Design review: a minibinder against a DUF982 domain-containing protein

Target sequence: MRERIVSAAIQYQGVTISLPLPARHAQVLHCAEQFLPEQALPTVCQGFLTSEGRFVNRVQARQIAFVAGQEPKTTGNERDLFSEDLW

Starting binder sequence: GVPIIEIGPQGNPENVSLPVILSFLADSPYSENVLKNLLKNIMKTPGVGVVIRIYARSEEEEKLAEEKFEKIEKIVEEVKEELSQ

The target is a DUF982 domain-containing protein from Phyllobacteriaceae, and the binder has 85 residues. The site centers on an exposed target strand running from Val15 to Ser18, which pairs with the binder's second strand through backbone hydrogen bonds. On one side, the target's helical Cys31 and Phe35 form a hydrophobic patch with neighboring Leu36, met largely by the binder's first helix. On the other, the target's Leu49 and the stretch from Ser51 to Arg54 face the binder's sheet.

All structures here are computed models, and every binding outcome is a prediction drawn from them, not a measurement. Each candidate changes the baseline, meaning the best binder so far, which is initially the starting design.

Candidate 1. I21Y+N41Y changes the binder's second strand and first helix. Ile21 makes a backbone hydrogen bond to target Ser18 and rests against target Pro20, while Asn41 touches target Phe35 and hydrogen-bonds to its backbone. Compared with the baseline, this binder shows a large predicted loss of affinity. It has no reliable modeled position on the target. The tyrosines may be too bulky, but neither can be blamed individually.

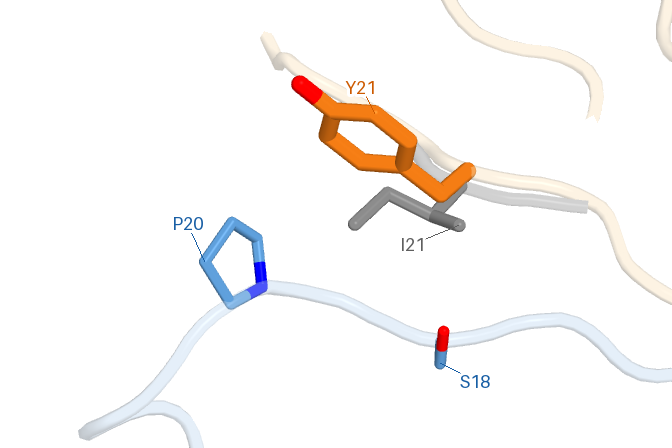
I21Y beside target Ser18 and Pro20, with the old side chain gray, the new one orange and target residues blue. Throughout, dashed lines are the polar contacts of just the one model drawn; the text goes by what most predictions agree on, which may be fewer bonds.

Candidate 2. V2T+I42M replaces Val2, which only grazes target Glu52 from the first strand, and helical Ile42, which lies against target Phe35. When introduced, the pair is predicted to impair binding. Thr2 has no lasting target contact, and Met42 still meets Phe35. Flexible methionine may fit the ring less snugly than branched isoleucine, though the changes are not separated.

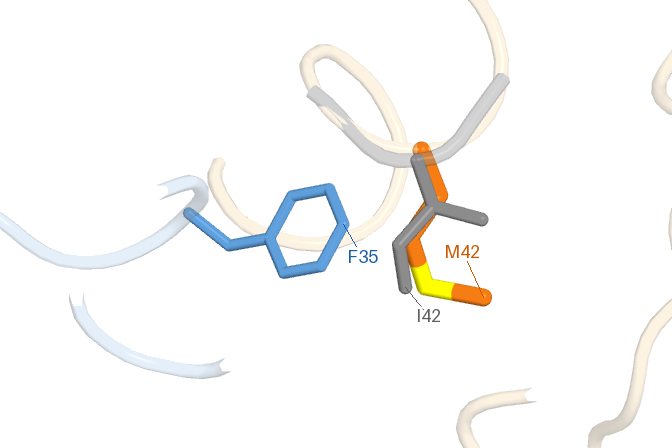
I42M beside target Phe35.

Candidate 3. T45S removes a methyl group from a binder loop residue that makes no consistent target contact. The prediction places it below the baseline. Ser45 also stays clear of the target. Elsewhere, binder Pro19 and Ile21 lose target Pro20 and binder Leu38 loses target Leu36, while binder Val20 gains target Ile17. Any effect appears indirect.

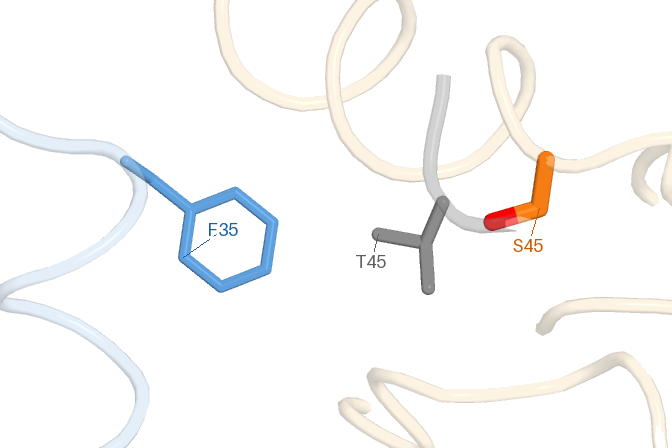
T45S near target Phe35.

Candidate 4. L22G strips the side chain from second-strand Leu22, which sits against target Ile17. L22G versus the baseline: predicted to be much weaker. Gly22 merely brushes target Thr16, and the binder's Leu18, Ile21 and Tyr30 each lose a contact. Glycine probably leaves a hydrophobic gap and loosens the strand that pairs with the target.

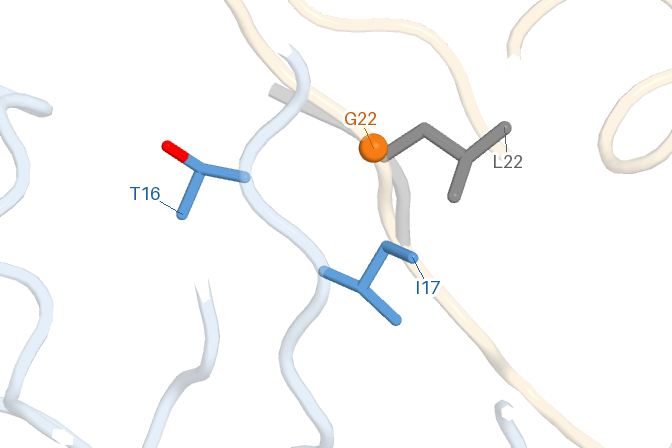
L22G with target Thr16 and Ile17.

Candidate 5. S31D puts a negative charge on loop residue Ser31, which holds target Gln13 through a backbone hydrogen bond and a second one involving a side chain. Predicted binding after S31D: essentially unchanged. Asp31 keeps only the backbone bond, suggesting that the other contributes little. The change is not carried forward.

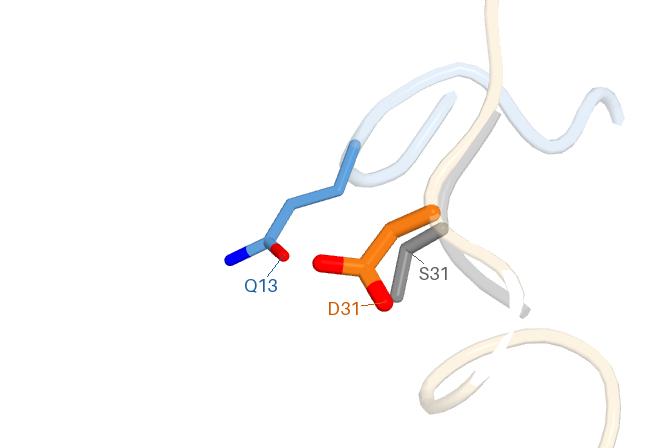
S31D beside target Gln13.

Candidate 6. S23Y+F24R alters neighbors in the second strand. Ser23 pairs its backbone with target Thr16 and touches target Leu49, while Phe24 covers target Val15. Once both changes are made, the binder is expected to grip far more loosely than the baseline. The modeled complex has no dependable arrangement. Crowding by tyrosine and a charge against hydrophobic Val15 are both plausible causes.

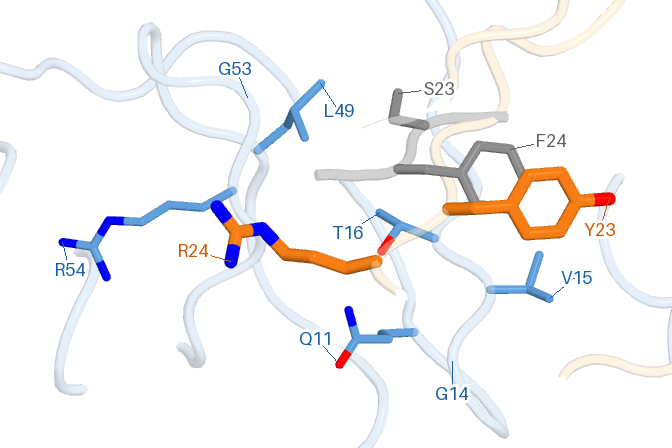
S23Y+F24R with target residues including Val15, Thr16 and Leu49.

Candidate 7. S23L changes only Ser23, the strand residue beside target Thr16 and Leu49. Relative to the baseline, this binder shows a predicted loss of affinity. Leu23 keeps both contacts and adds target Gly53, and binder Tyr55 engages target Ser51, Glu52 and Gly53. However, the binder's Ile4, Leu18 and Tyr30 lose target Gly53, Phe35 and Val15, respectively. A larger side chain here may shift how the binder sits.

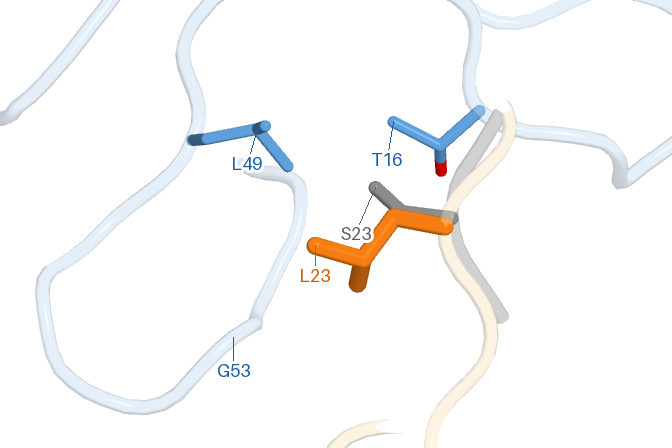
S23L with target Thr16, Leu49 and Gly53.

Candidate 8. N37F puts an aromatic ring in place of helical Asn37, which lightly touches target Phe35 and Leu36. In this binder, it is predicted to impair binding. Phe37 settles against target Phe35, Leu36 and Pro37. Binder Leu18 and Val20 also gain contacts, while binder Pro19 loses target Pro20. The added hydrophobic contact looks favorable and does not explain the decline.

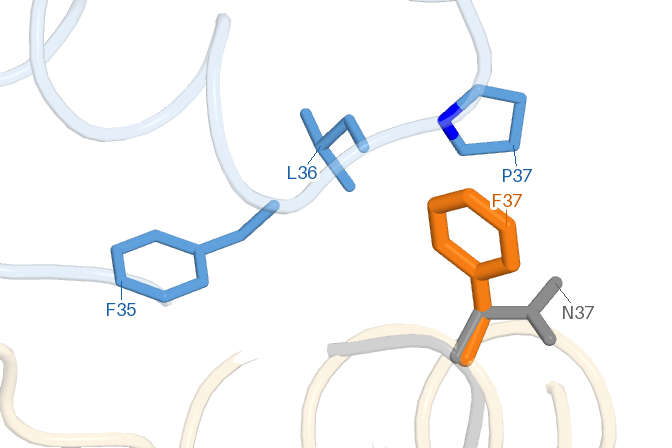
N37F with target Phe35, Leu36 and Pro37.

Candidate 9. V34I+T45K enlarges helical Val34, which nestles against target Tyr12, Gln13 and Val15, and adds a charge at loop residue Thr45, which has no regular partner. Modeling places the pair far below the baseline. Ile34 keeps the same partners and Lys45 finds none, but binder Leu18, Ile21 and Tyr30 each lose a contact. These shifts do not reveal which change is responsible.

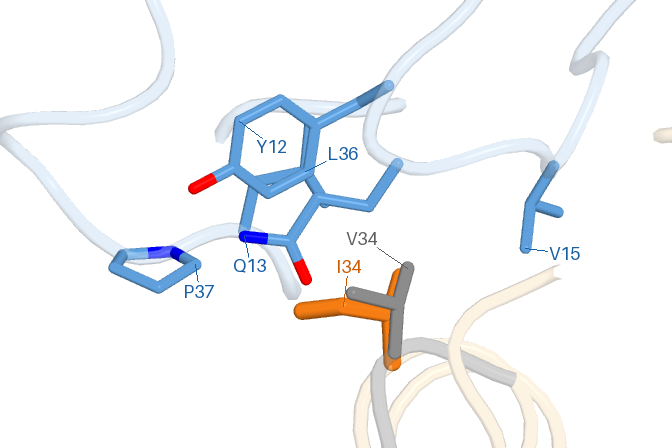
V34I with target residues including Tyr12, Gln13 and Val15.

Candidate 10. V20F+N41A changes two binder residues that touch target Phe35: strand residue Val20 and helical Asn41, which also hydrogen-bonds to its backbone. V20F+N41A versus the baseline: predicted to be weaker. Phe20 reaches target Ile17, Leu19, Cys31, Ala32 and Phe35. Ala41 keeps the Phe35 contact without the hydrogen bond, which binder Asn37 now supplies, and binder Ile21, Tyr30 and Val34 each lose a contact. The ring may overfill its space, or the loss of Asn41 may matter.

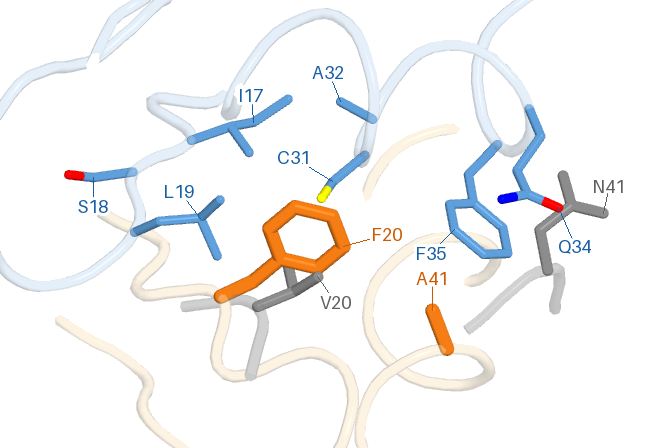
V20F+N41A with target residues including Ile17, Leu19, Cys31 and Phe35.

Candidate 11. L22E substitutes glutamate for Leu22, the strand residue lying against target Ile17. Predicted binding after L22E: greatly reduced. The binder no longer docks convincingly in the model. Burying a carboxylate against isoleucine would be costly, and together with L22G this suggests that the position needs a substantial nonpolar side chain.

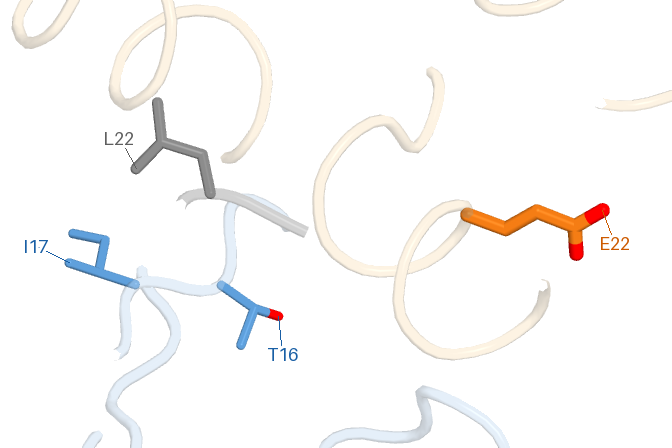
L22E laid onto the earlier design's pose, with target Thr16 and Ile17.

Candidate 12. V20S replaces Val20, the strand residue touching target Phe35, with a small polar one. With this change, the binder is expected to hold the target much more loosely than the baseline does. Its placement becomes uncertain. Serine probably offers too little hydrophobic surface, and it also favors strand structure less than valine does.

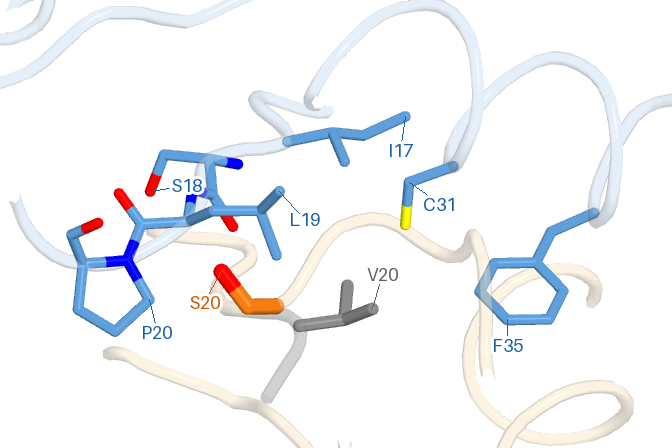
V20S laid onto the earlier design's pose, with target residues including Ile17, Cys31 and Phe35.

Candidate 13. I21M+Y30T changes strand residue Ile21, beside target Ser18 and Pro20, and loop residue Tyr30, which lies over target Gly14 and Val15. Compared with the baseline, this binder shows a predicted drop in affinity. Met21 keeps the backbone bond to Ser18 but loses Pro20. Thr30 touches Val15 and hydrogen-bonds to the Gly14 backbone, while binder Ser31 loses its backbone bond to target Gln13. Either end of the paired strand could account for the decline.

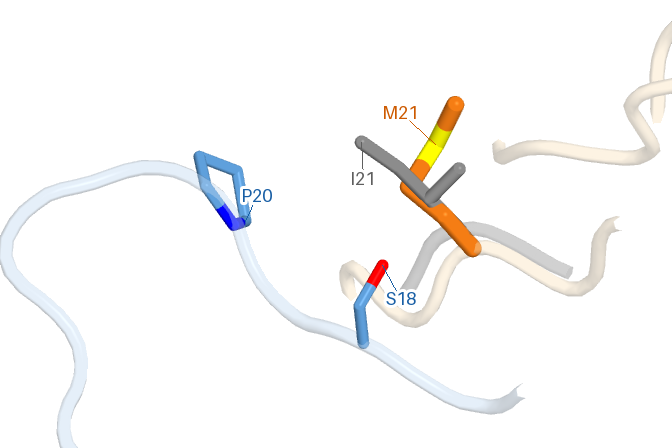
I21M with target Ser18 and Pro20.

Candidate 14. V20I adds one carbon to strand residue Val20, which contacts target Phe35. When introduced, it is predicted to improve binding. Ile20 touches target Cys31 as well as Phe35, binder Thr45 and Val48 now reach Phe35, and binder Leu18 moves from Phe35 to target Pro20. Binder Ile4 and Tyr30 each lose a contact. Isoleucine likely fills the hydrophobic patch better while keeping valine's strand-favoring branched shape. V20I enters the baseline.

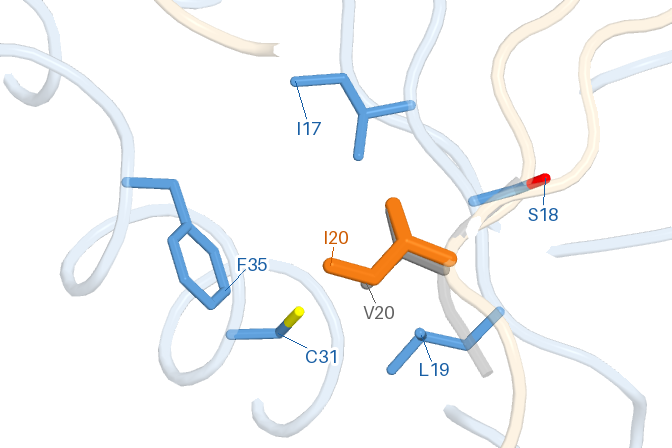
V20I with target residues including Ile17, Cys31 and Phe35.

Candidate 15. F24W+R57F enlarges strand residue Phe24, which covers target Val15, and replaces loop residue Arg57, which touches target Glu52 near the like-charged target Arg54. The prediction places this pair far below the baseline. No trustworthy bound arrangement emerges. Tryptophan may be too large, or arginine may be useful beside Glu52, and any relief of charge repulsion does not appear to compensate.

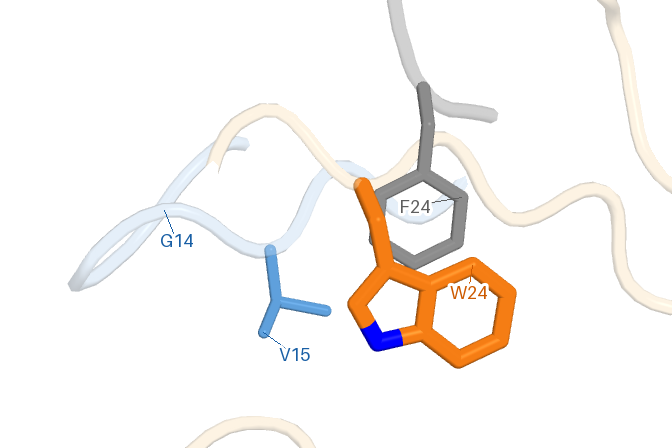
F24W with target Gly14 and Val15.

Candidate 16. S31Y+Y55R changes loop residue Ser31, backbone-bonded to target Gln13, and third-strand Tyr55, which in this baseline lies against target Glu52 and Gly53. S31Y+Y55R versus the baseline: predicted to be much weaker. The model cannot place the binder with confidence. Tyrosine might crowd the loop, or arginine might be repelled by target Arg54, but the pair leaves this unresolved.

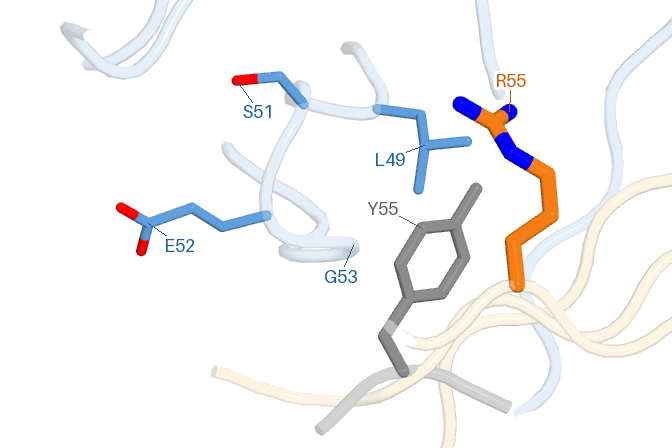
Y55R laid onto the earlier design's pose, with target Leu49, Ser51, Glu52 and Gly53.

Candidate 17. T45S is applied to the Ile20 baseline, in which loop residue Thr45 touches target Phe35. Predicted binding after T45S: reduced. Ser45 and binder Val48 both lose Phe35, and binder Tyr55 loses target Glu52. Binder Leu18 trades target Pro20 for Cys31 and Phe35, and binder Ile4 regains target Gly53. In this setting, threonine's methyl group may help hold the loop against the ring.

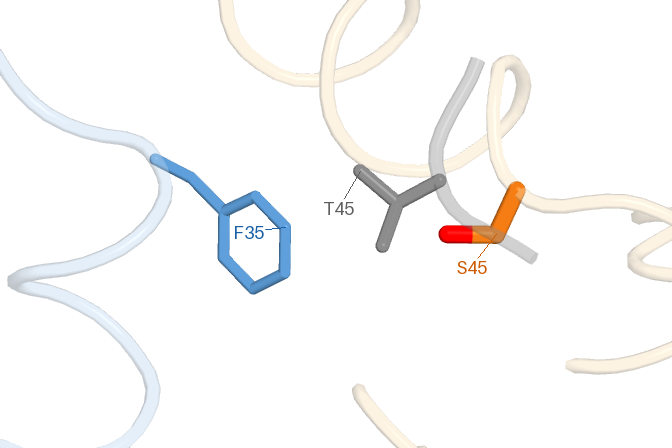
T45S on the Ile20 baseline, near target Phe35.

Candidate 18. Y55H puts a smaller ring at third-strand Tyr55, which touches target Glu52 and Gly53. Once it is made, the binder is expected to grip about as tightly as the baseline. His55 keeps Gly53 and loses Glu52, suggesting that the latter contact matters little at this position. The baseline keeps tyrosine.

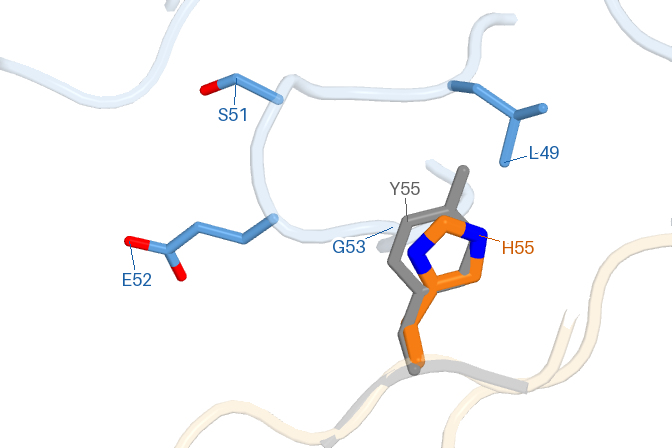
Y55H with target Leu49, Ser51, Glu52 and Gly53.

Candidate 19. P3K+T45S replaces first-strand Pro3, which has no sustained target contact, along with Thr45, which touches target Phe35. Compared with the baseline, this binder shows a predicted gain in affinity. Lys3 stays away from the target, and Ser45 retains Phe35. Since T45S alone fares worse on the same baseline, the gain seems to depend on P3K, by itself or in combination. The contacts do not explain it, although removing proline could let the binder's strand form more regularly. Both changes are kept.

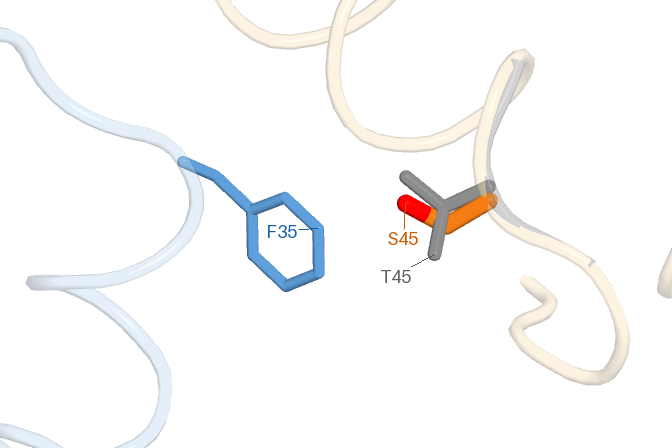
T45S, from the P3K+T45S candidate, beside target Phe35.

The best design overall carries P3K+V20I+T45S. It is predicted to bind far better than the starting design, with a confidently modeled interface.

Final binder sequence: GVKIIEIGPQGNPENVSLPIILSFLADSPYSENVLKNLLKNIMKSPGVGVVIRIYARSEEEEKLAEEKFEKIEKIVEEVKEELSQ

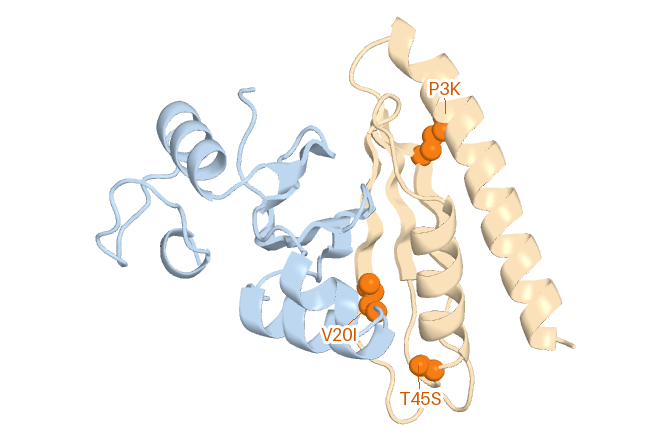
The final complex, with the target pale blue, the binder pale orange and side chains that differ from the start as orange spheres.

For this target, the predictions favor a binder strand that pairs with target Thr16 and Ser18 through the backbones of binder positions 23 and 21, with closely fitted nonpolar side chains around it. The clearest preferences are isoleucine at binder position 20, against target Cys31 and Phe35, and leucine at 22, against target Ile17. Binder position 23 does better with serine than with leucine. Ile21 and Phe24 are worth keeping, although they are only ever changed alongside other residues.

Target Phe35 is the hydrophobic center of the modeled site, surrounded by binder Ile20, Leu38, Asn41, Ile42, Ser45 and Val48, with Asn41 also bonding to its backbone. Binder Val34 covers target Tyr12, Gln13 and Val15, and binder Leu25 meets target Gly53 and Arg54. The edges allow some freedom, since aspartate at binder position 31 and histidine at 55 are each predicted to be neutral. Serine at 45 is favored only together with Lys3.

The predictions argue against serine at binder position 20, glycine or a negative charge at 22, and bulk added simply to make more contact. Every candidate that introduces phenylalanine, tyrosine or tryptophan fares worse, though only N37F tests this alone. The best-supported move is a small increase in hydrophobic size at an existing contact, with the strand pairing left intact.